# Side-chain variants of a minibinder against a transglycosylase SLT domain-containing protein

Target, a transglycosylase SLT domain-containing protein from Enterobacterales (possibly a single domain of it): MRSLMALILLSAVFHSQPTEAYCFNIAGEKNRIDPLLLKSIAIQESNLNQHAINLSGNKLKRSKDYGLMQINSLHIPQLKKKGIIKTERDLLNKPCLNVQIAAEILSQHLHICGRNWECLGSYNAGFARSQKRTREIYAKKIRKIYTTLYHERKSRKNENAHYLANVKMVR

Starting design, a 74-residue minibinder: MNVGFFNFNLPYYFKSFFQAGKGMEHDDELSEEEKERRRKVYRKMKKLQKIFKKNGELTEPEIEELVELMRQLA

Here is the predicted structure of the unmutated complex.
Amino acid sequence: MRSLMALILLSAVFHSQPTEAYCFNIAGEKNRIDPLLLKSIAIQESNLNQHAINLSGNKLKRSKDYGLMQINSLHIPQLKKKGIIKTERDLLNKPCLNVQIAAEILSQHLHICGRNWECLGSYNAGFARSQKRTREIYAKKIRKIYTTLYHERKSRKNENAHYLANVKMVR
Amino acid sequence: MNVGFFNFNLPYYFKSFFQAGKGMEHDDELSEEEKERRRKVYRKMKKLQKIFKKNGELTEPEIEELVELMRQLA
Repeated sequence: MRSLMALILLSAVFHSQPTEAYCFNIAGEKNRIDPLLLKSIAIQESNLNQHAINLSGNKLKRSKDYGLMQINSLHIPQLKKKGIIKTERDLLNKPCLNVQIAAEILSQHLHICGRNWECLGSYNAGFARSQKRTREIYAKKIRKIYTTLYHERKSRKNENAHYLANVKMVR
Repeated sequence: MNVGFFNFNLPYYFKSFFQAGKGMEHDDELSEEEKERRRKVYRKMKKLQKIFKKNGELTEPEIEELVELMRQLA
């Protein structure tokens, strides 16, 4: 009996792809967002680099974007007050937390302006009427990545689309 | 919707929408009818902001009212 060999095989399975280690499935399920959509945003925002920090020029003020999902520093005071993070370094060092925070923010955005591609663009450009084209351009980039990932997943196993995604984006 | 998470982000949403509304009176692409509609929406949002400042939070119905007002501006 070689039950230890089964542990080795299970270990190989638990060395899952980086995307599963970042909690896209958990965050998507909790927030009713397709995990592939969250991954598409992470690819666009940081190329899956959990340590990415970028300057963001927005109309409100200069800010920074942190980690996998490029969470804007304008959220940091509220995240600290609620005890969700201690410092902004948590947004880099805790990629699963980064994704879960971003999924919650995106869920609020979709609740505000609707479950459609333009509204997803508000993750990047906010809600201002003057930013409609910026939102559309961003949403096109995300949709392109998403379509690629969706087709790759569908060709392997279409069960994933039924298991994790309950909400469609409308055109 | 996570009402608690929405509540502590309310200062960000109020700031974002009121700042986005600056200059509306001088926006040549908006009709006077559309400007008046937007003025009414901003007045209702100001009322909800005052409730939030007084109570420290909005109730779920008040959040849904605010969300509907924000949709009318998006």

The site was largely helical. Binder helix 1 ran from target Ile84 and Glu104, past Leu74, His75 and Gln108, to a target loop bearing Phe127. Binder helix 3 lay against target His111 and Ile112, and the loop after helix 1 met target Arg129. All structures and binding effects described here came from computation rather than experiment.

## Y12E

The first candidate put glutamate in place of Tyr12, which rested on target Leu74 and His75 from helix 1. Predicted affinity was lower than for the starting design, which was retained. No reliable pose emerged, so the new contacts were unknown. A small, charged side chain was probably a poor substitute for an aromatic ring on this partly nonpolar surface.

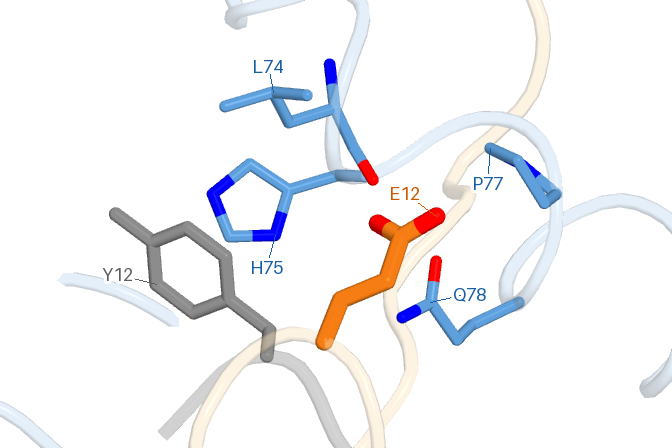
Y12E laid onto the earlier design's pose, with the old side chain gray, the new one orange, and target Leu74, His75, Pro77 and Gln78 blue. Throughout, dashed lines are the polar contacts of just the one model drawn; the text counts only contacts that most of the models share.

## F8I

Phe8 in helix 1, which lay against target Gln78, Leu79 and Lys82, became isoleucine. This candidate was far superior by the score and became the best design so far. Ile8 touched the same residues, while binder Phe5 exchanged its contact with target Gln108 for one with Ile101. The smaller aliphatic side chain may have let the helix settle more favorably against the target's hydrophobic residues.

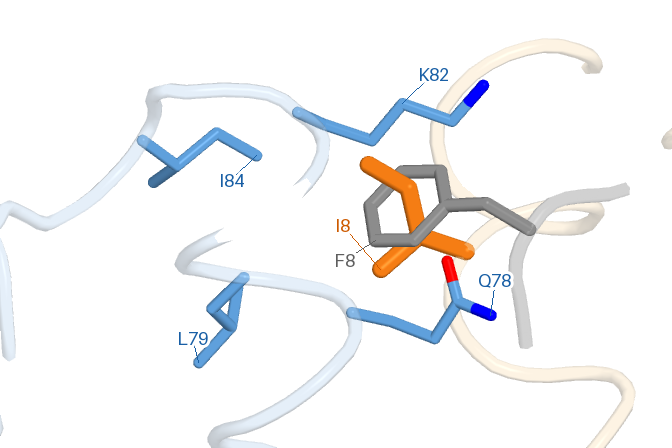
F8I with target Gln78, Leu79, Lys82 and Ile84.

## F17V

Farther along helix 1, Phe17 contacted target Phe127 and was mutated to valine. Predicted affinity fell below that of the best design so far, and Phe17 stayed. Val17 made no persistent contact with the target, presumably being too short to replace the pairing of aromatic rings. Binder Met70 picked up a contact with Phe127, apparently without making up the loss.

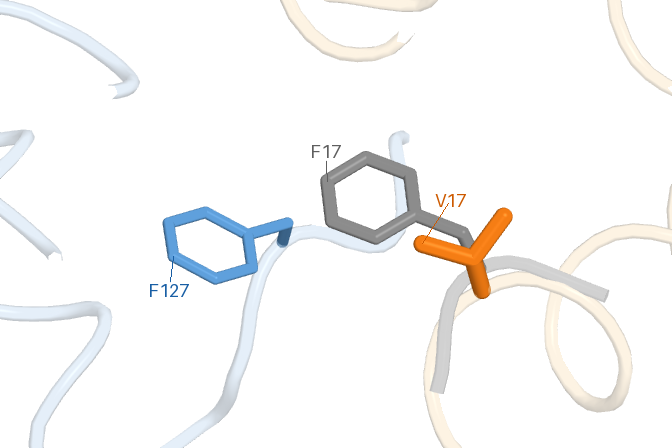
F17V beside target Phe127.

## F6M/A74L

This candidate changed Phe6, which met target Gln108 and Ile112 from helix 1, and the C-terminal Ala74, which only grazed target Cys113 and Phe127. The pair was superior by the score, and both mutations were carried forward. Met6 touched only Gln108 in this model, whereas binder Leu74 now sat against Cys113 and Phe127. Better coverage of that hydrophobic patch was a plausible cause, although neither mutation was tested alone.

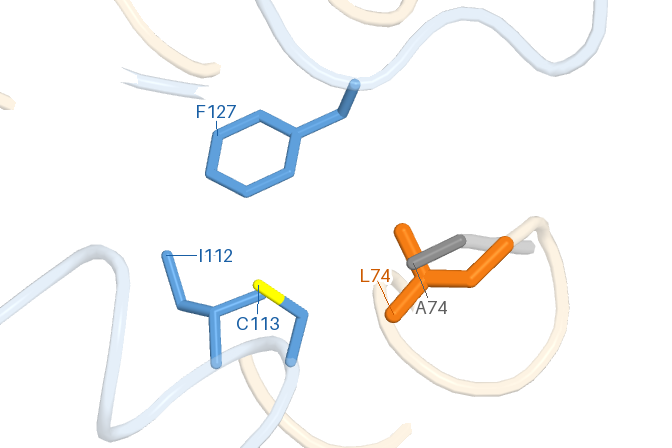
A74L with target Ile112, Cys113 and Phe127.

## I8L

Binder Ile8, then in contact with target Gln78 and Lys82, was exchanged for leucine. Predicted affinity was essentially unchanged, so isoleucine remained. Leu8 kept both contacts and also reached target Leu79. The position seemed to accept a medium-sized aliphatic side chain with either branching pattern.

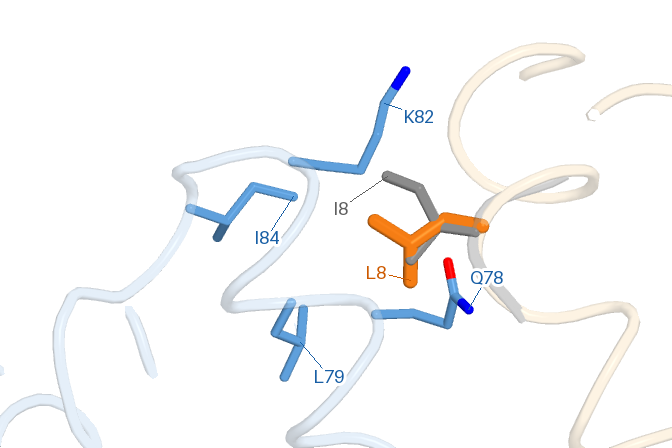
I8L among target Gln78, Leu79, Lys82 and Ile84.

## N2D

In the N-terminal loop, aspartate replaced Asn2, a hydrogen-bond partner of target Glu104. The candidate was about level with the best design so far and was not adopted. Asp2 put a negative charge near Glu104 in place of the hydrogen bond. New contacts of binder Asn9 with target His75 and binder Tyr12 with target Leu60 may have offset the expected repulsion.

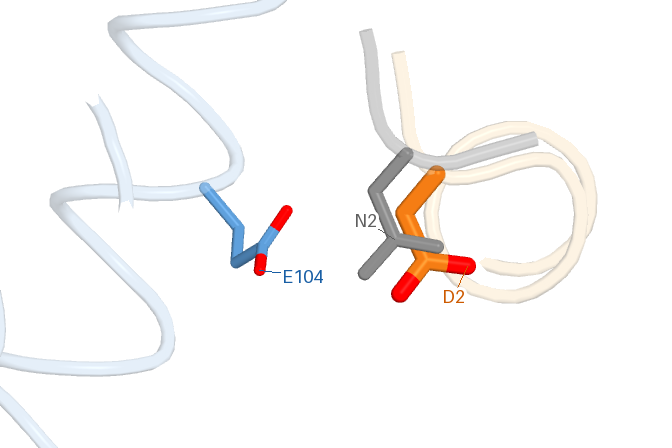
N2D beside target Glu104.

## F5I

Isoleucine was substituted for Phe5 of helix 1, which nestled against target Ile84, Ile101 and Glu104 and made a backbone hydrogen bond to Gln108. The result was inferior by the score and was set aside. Ile5 kept the Glu104 contact and the backbone bond but reached neither target isoleucine, and binder Asn2 lost its bond to Glu104. Spanning this hydrophobic patch appeared to require the larger ring.

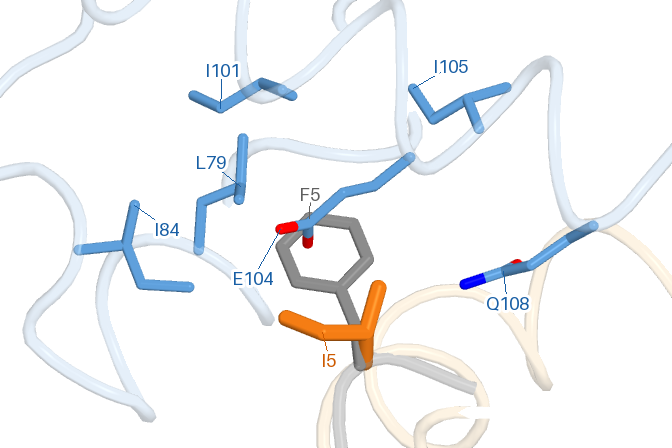
F5I with target Leu79, Ile84, Ile101, Glu104, Ile105 and Gln108.

## N9L

Asn9 in helix 1, hydrogen-bonded to target His75 and Gln108, was changed to leucine. Predicted affinity was higher, making this the best design so far. Leu9 lay against target Ile105 and Gln108, and binder Phe5 also reached Ile105. Binder Phe5 and Tyr13 lost their hydrogen bonds to Gln108, while Asn2 and Asn7 gained backbone bonds to target Gln108 and Gln78, respectively. Burying nonpolar surface around Ile105 probably outweighed the lost polar contacts, whose benefit is limited by competition with water.

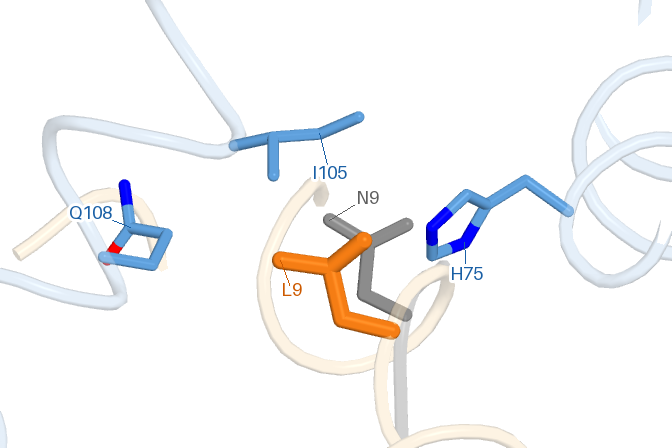
N9L with target His75, Ile105 and Gln108.

## E29S/R71D

Two charged binder residues changed together: loop residue Glu29, salt-bridged to target Arg129, and Arg71 of helix 3, hydrogen-bonded to the backbone of target His111 and Ile112. Predicted affinity was far lower, and neither mutation was kept. Ser29 still formed a hydrogen bond with Arg129, but Asp71 scarcely reached Ile112. Aspartate is short and cannot donate hydrogen bonds to backbone carbonyls as arginine does, which offered a likely explanation, though the lost salt bridge may have contributed.

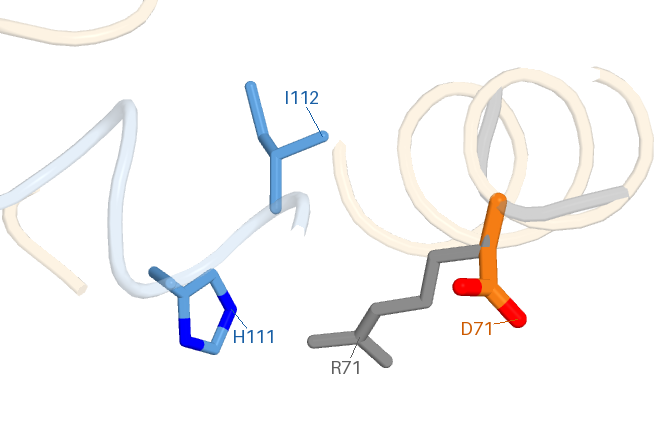
R71D near target His111 and Ile112.

## D27W/V67N

Tryptophan replaced loop residue Asp27, another salt-bridge partner of target Arg129, and asparagine replaced Val67, which sat on target His111 and Ile112 from helix 3. This candidate proved inferior by the score and was dropped. Trp27 found no stable partner, Asn67 only brushed the same two residues, and binder Leu30 lost contact with Arg129. The missing charge pair, the weaker nonpolar packing or both could have been responsible.

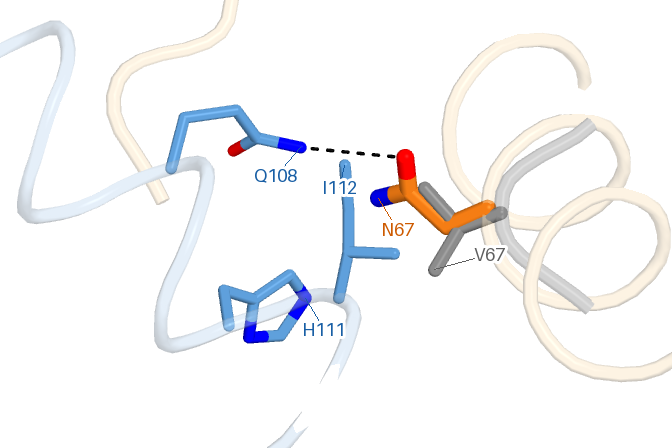
V67N with target Gln108, His111 and Ile112.

## Y12W

Binder Tyr12, still against target Leu74 and His75, was enlarged to tryptophan. By the score there was little difference, and tyrosine was retained. Trp12 preserved those contacts and extended to target Leu60, His109, Gly126 and Phe127. Meanwhile, binder Asn2 lost its backbone bond to target Gln108, and binder Phe5 left target Leu79. Either aromatic ring seemed adequate, with the wider coverage perhaps cancelled by these losses.

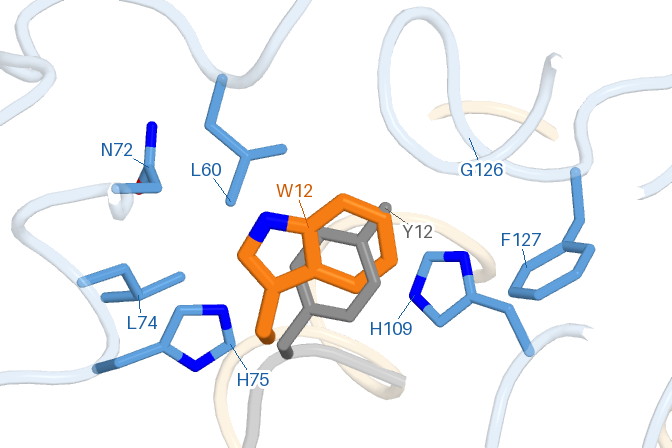
Y12W among target Leu60, Asn72, Leu74, His75, His109, Gly126 and Phe127.

## M70Y

Met70 in helix 3, which touched target Ile112, became tyrosine. The candidate was far inferior by the score, so methionine stayed. Tyr70 kept the Ile112 contact, added target Cys113 and Phe127, and hydrogen-bonded to the Phe127 backbone. However, binder Leu74 lost Phe127, and binder Lys15 and Leu30 parted from target Leu74 and Arg129, respectively. The rigid ring may have crowded out a well-placed neighbor and shifted the wider interface.

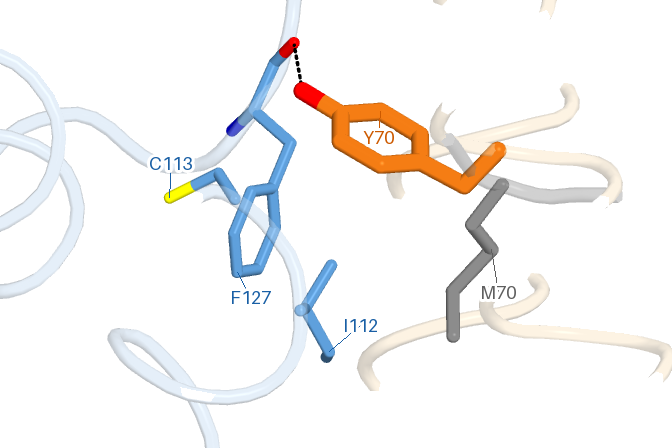
M70Y with target Ile112, Cys113 and Phe127.

## M1D

The binder's first residue, Met1, leaned on target His111 and was mutated to aspartate. Predicted affinity dropped sharply, and the mutation was discarded. Asp1 had no lasting target contact, binder Asn2 lost its bond to target Glu104, and binder Phe5 lost target Leu79 and Ile84. Replacing a nonpolar side chain with a charge apparently loosened the N-terminal end of the interface.

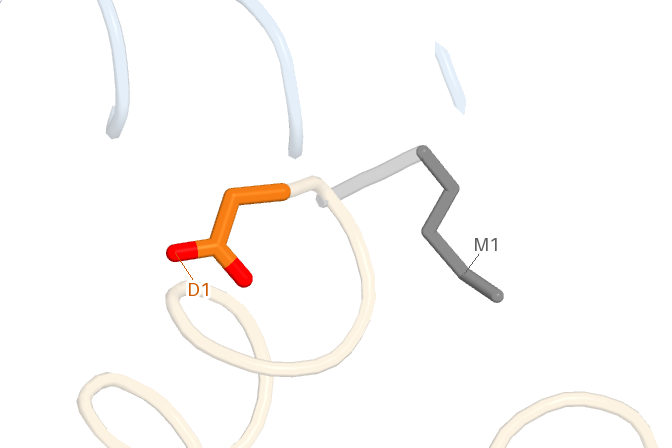
M1D with the old binder laid onto the new pose and no target residue close enough to be drawn.

## N7D/L30H

This pair altered Asn7 of helix 1, which had a backbone hydrogen bond to target Gln78, and loop residue Leu30, which lay along target Arg129. Predicted affinity was much lower than for the best design so far, which stood. Asp7 kept the backbone bond, and His30 hydrogen-bonded to Arg129. That arginine also gained a salt bridge with binder Glu34 and a backbone bond with binder Leu74, but came near the positive binder Arg37. Binder Phe5 lost target Leu79. These mixed changes did not clearly explain so large a decline.

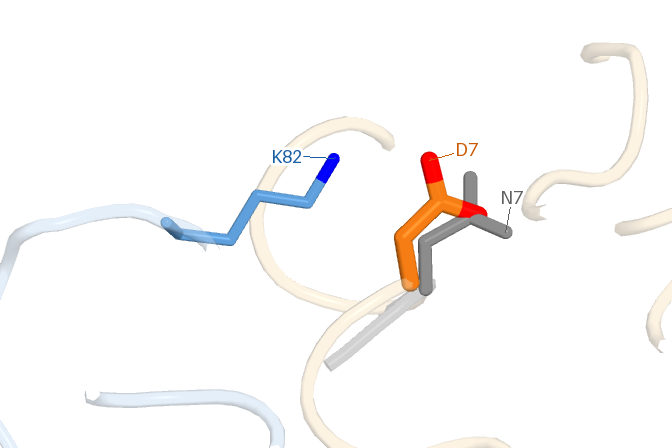
N7D near target Lys82.

## S16E

Ser16 of helix 1, in marginal contact with target Phe127, was replaced by glutamate. The two designs were comparable by the score, and serine was kept. Glu16 met target Gly126 and hydrogen-bonded to the Phe127 backbone. The backbone bonds from binder Asn2 and Asn7 to the target disappeared, possibly balancing that gain.

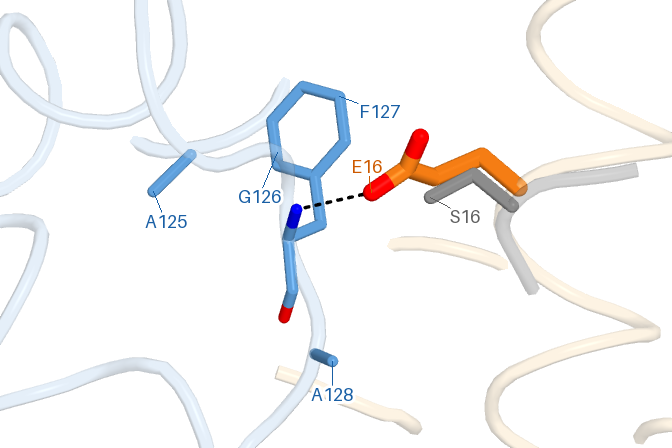
S16E with target Ala125, Gly126, Phe127 and Ala128.

## E29D/K40E

Binder Glu29, salt-bridged to target Arg129, was shortened to aspartate, and Lys40 of helix 2, which had no regular target contact, became glutamate. Predicted affinity stayed about the same, and the pair was not carried forward. Neither new residue engaged the target consistently. The Glu29 salt bridge therefore seemed dispensable, which indirectly implicated Arg71 in the earlier E29S/R71D result.

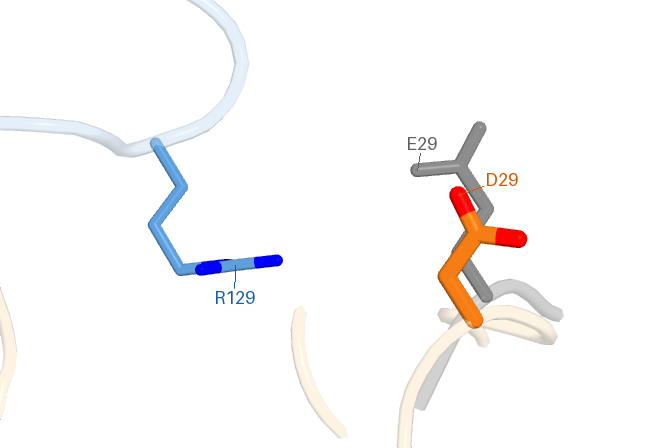
E29D near target Arg129.

## F6M/F8I/N9L/A74L and the target's preferences

Best design overall: MNVGFMNILLPYYFKSFFQAGKGMEHDDELSEEEKERRRKVYRKMKKLQKIFKKNGELTEPEIEELVELMRQLL

With these four mutations, the design was far superior to the start by the score, and its interface was modelled with confidence.

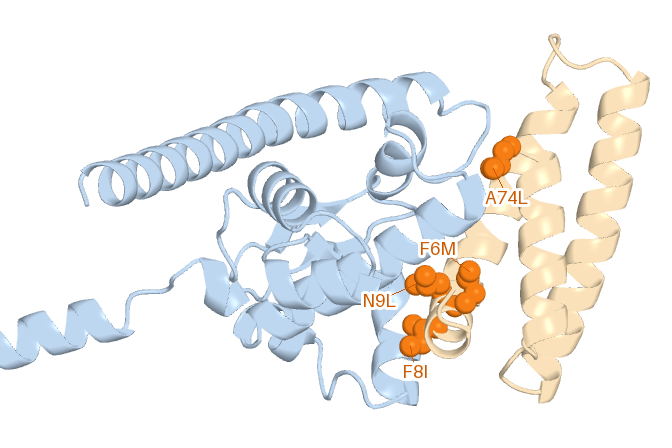
The whole final complex, with the target pale blue, the binder pale orange and the side chains that differ from the start as orange spheres.

The predictions favored a hydrophobic face on binder helix 1, with side-chain size matched to each position. This meant phenylalanine at 5 for target Ile84 and Ile101, isoleucine or leucine at 8, and leucine at 9 for target Ile105. Aromatic rings were preferred at 12, against target Leu74 and His75, and at 17, against target Phe127.

Around target His111, Ile112, Cys113 and Phe127, the predictions favored methionine at binder positions 1 and 70. Paired mutations gave less direct support to nonpolar Met6, Val67 and Leu74, to Arg71 as a donor to the target backbone, and to Asp27 and Leu30 beside target Arg129.

The predictions argued against acidic residues at binder positions 1, 12 and probably 71, smaller branched residues at 5 and 17, phenylalanine at 8 and tyrosine at 70. Added contacts at 12, 16 and 70 came with losses elsewhere and did not raise predicted affinity, so a side chain was best judged by its effect on the whole interface.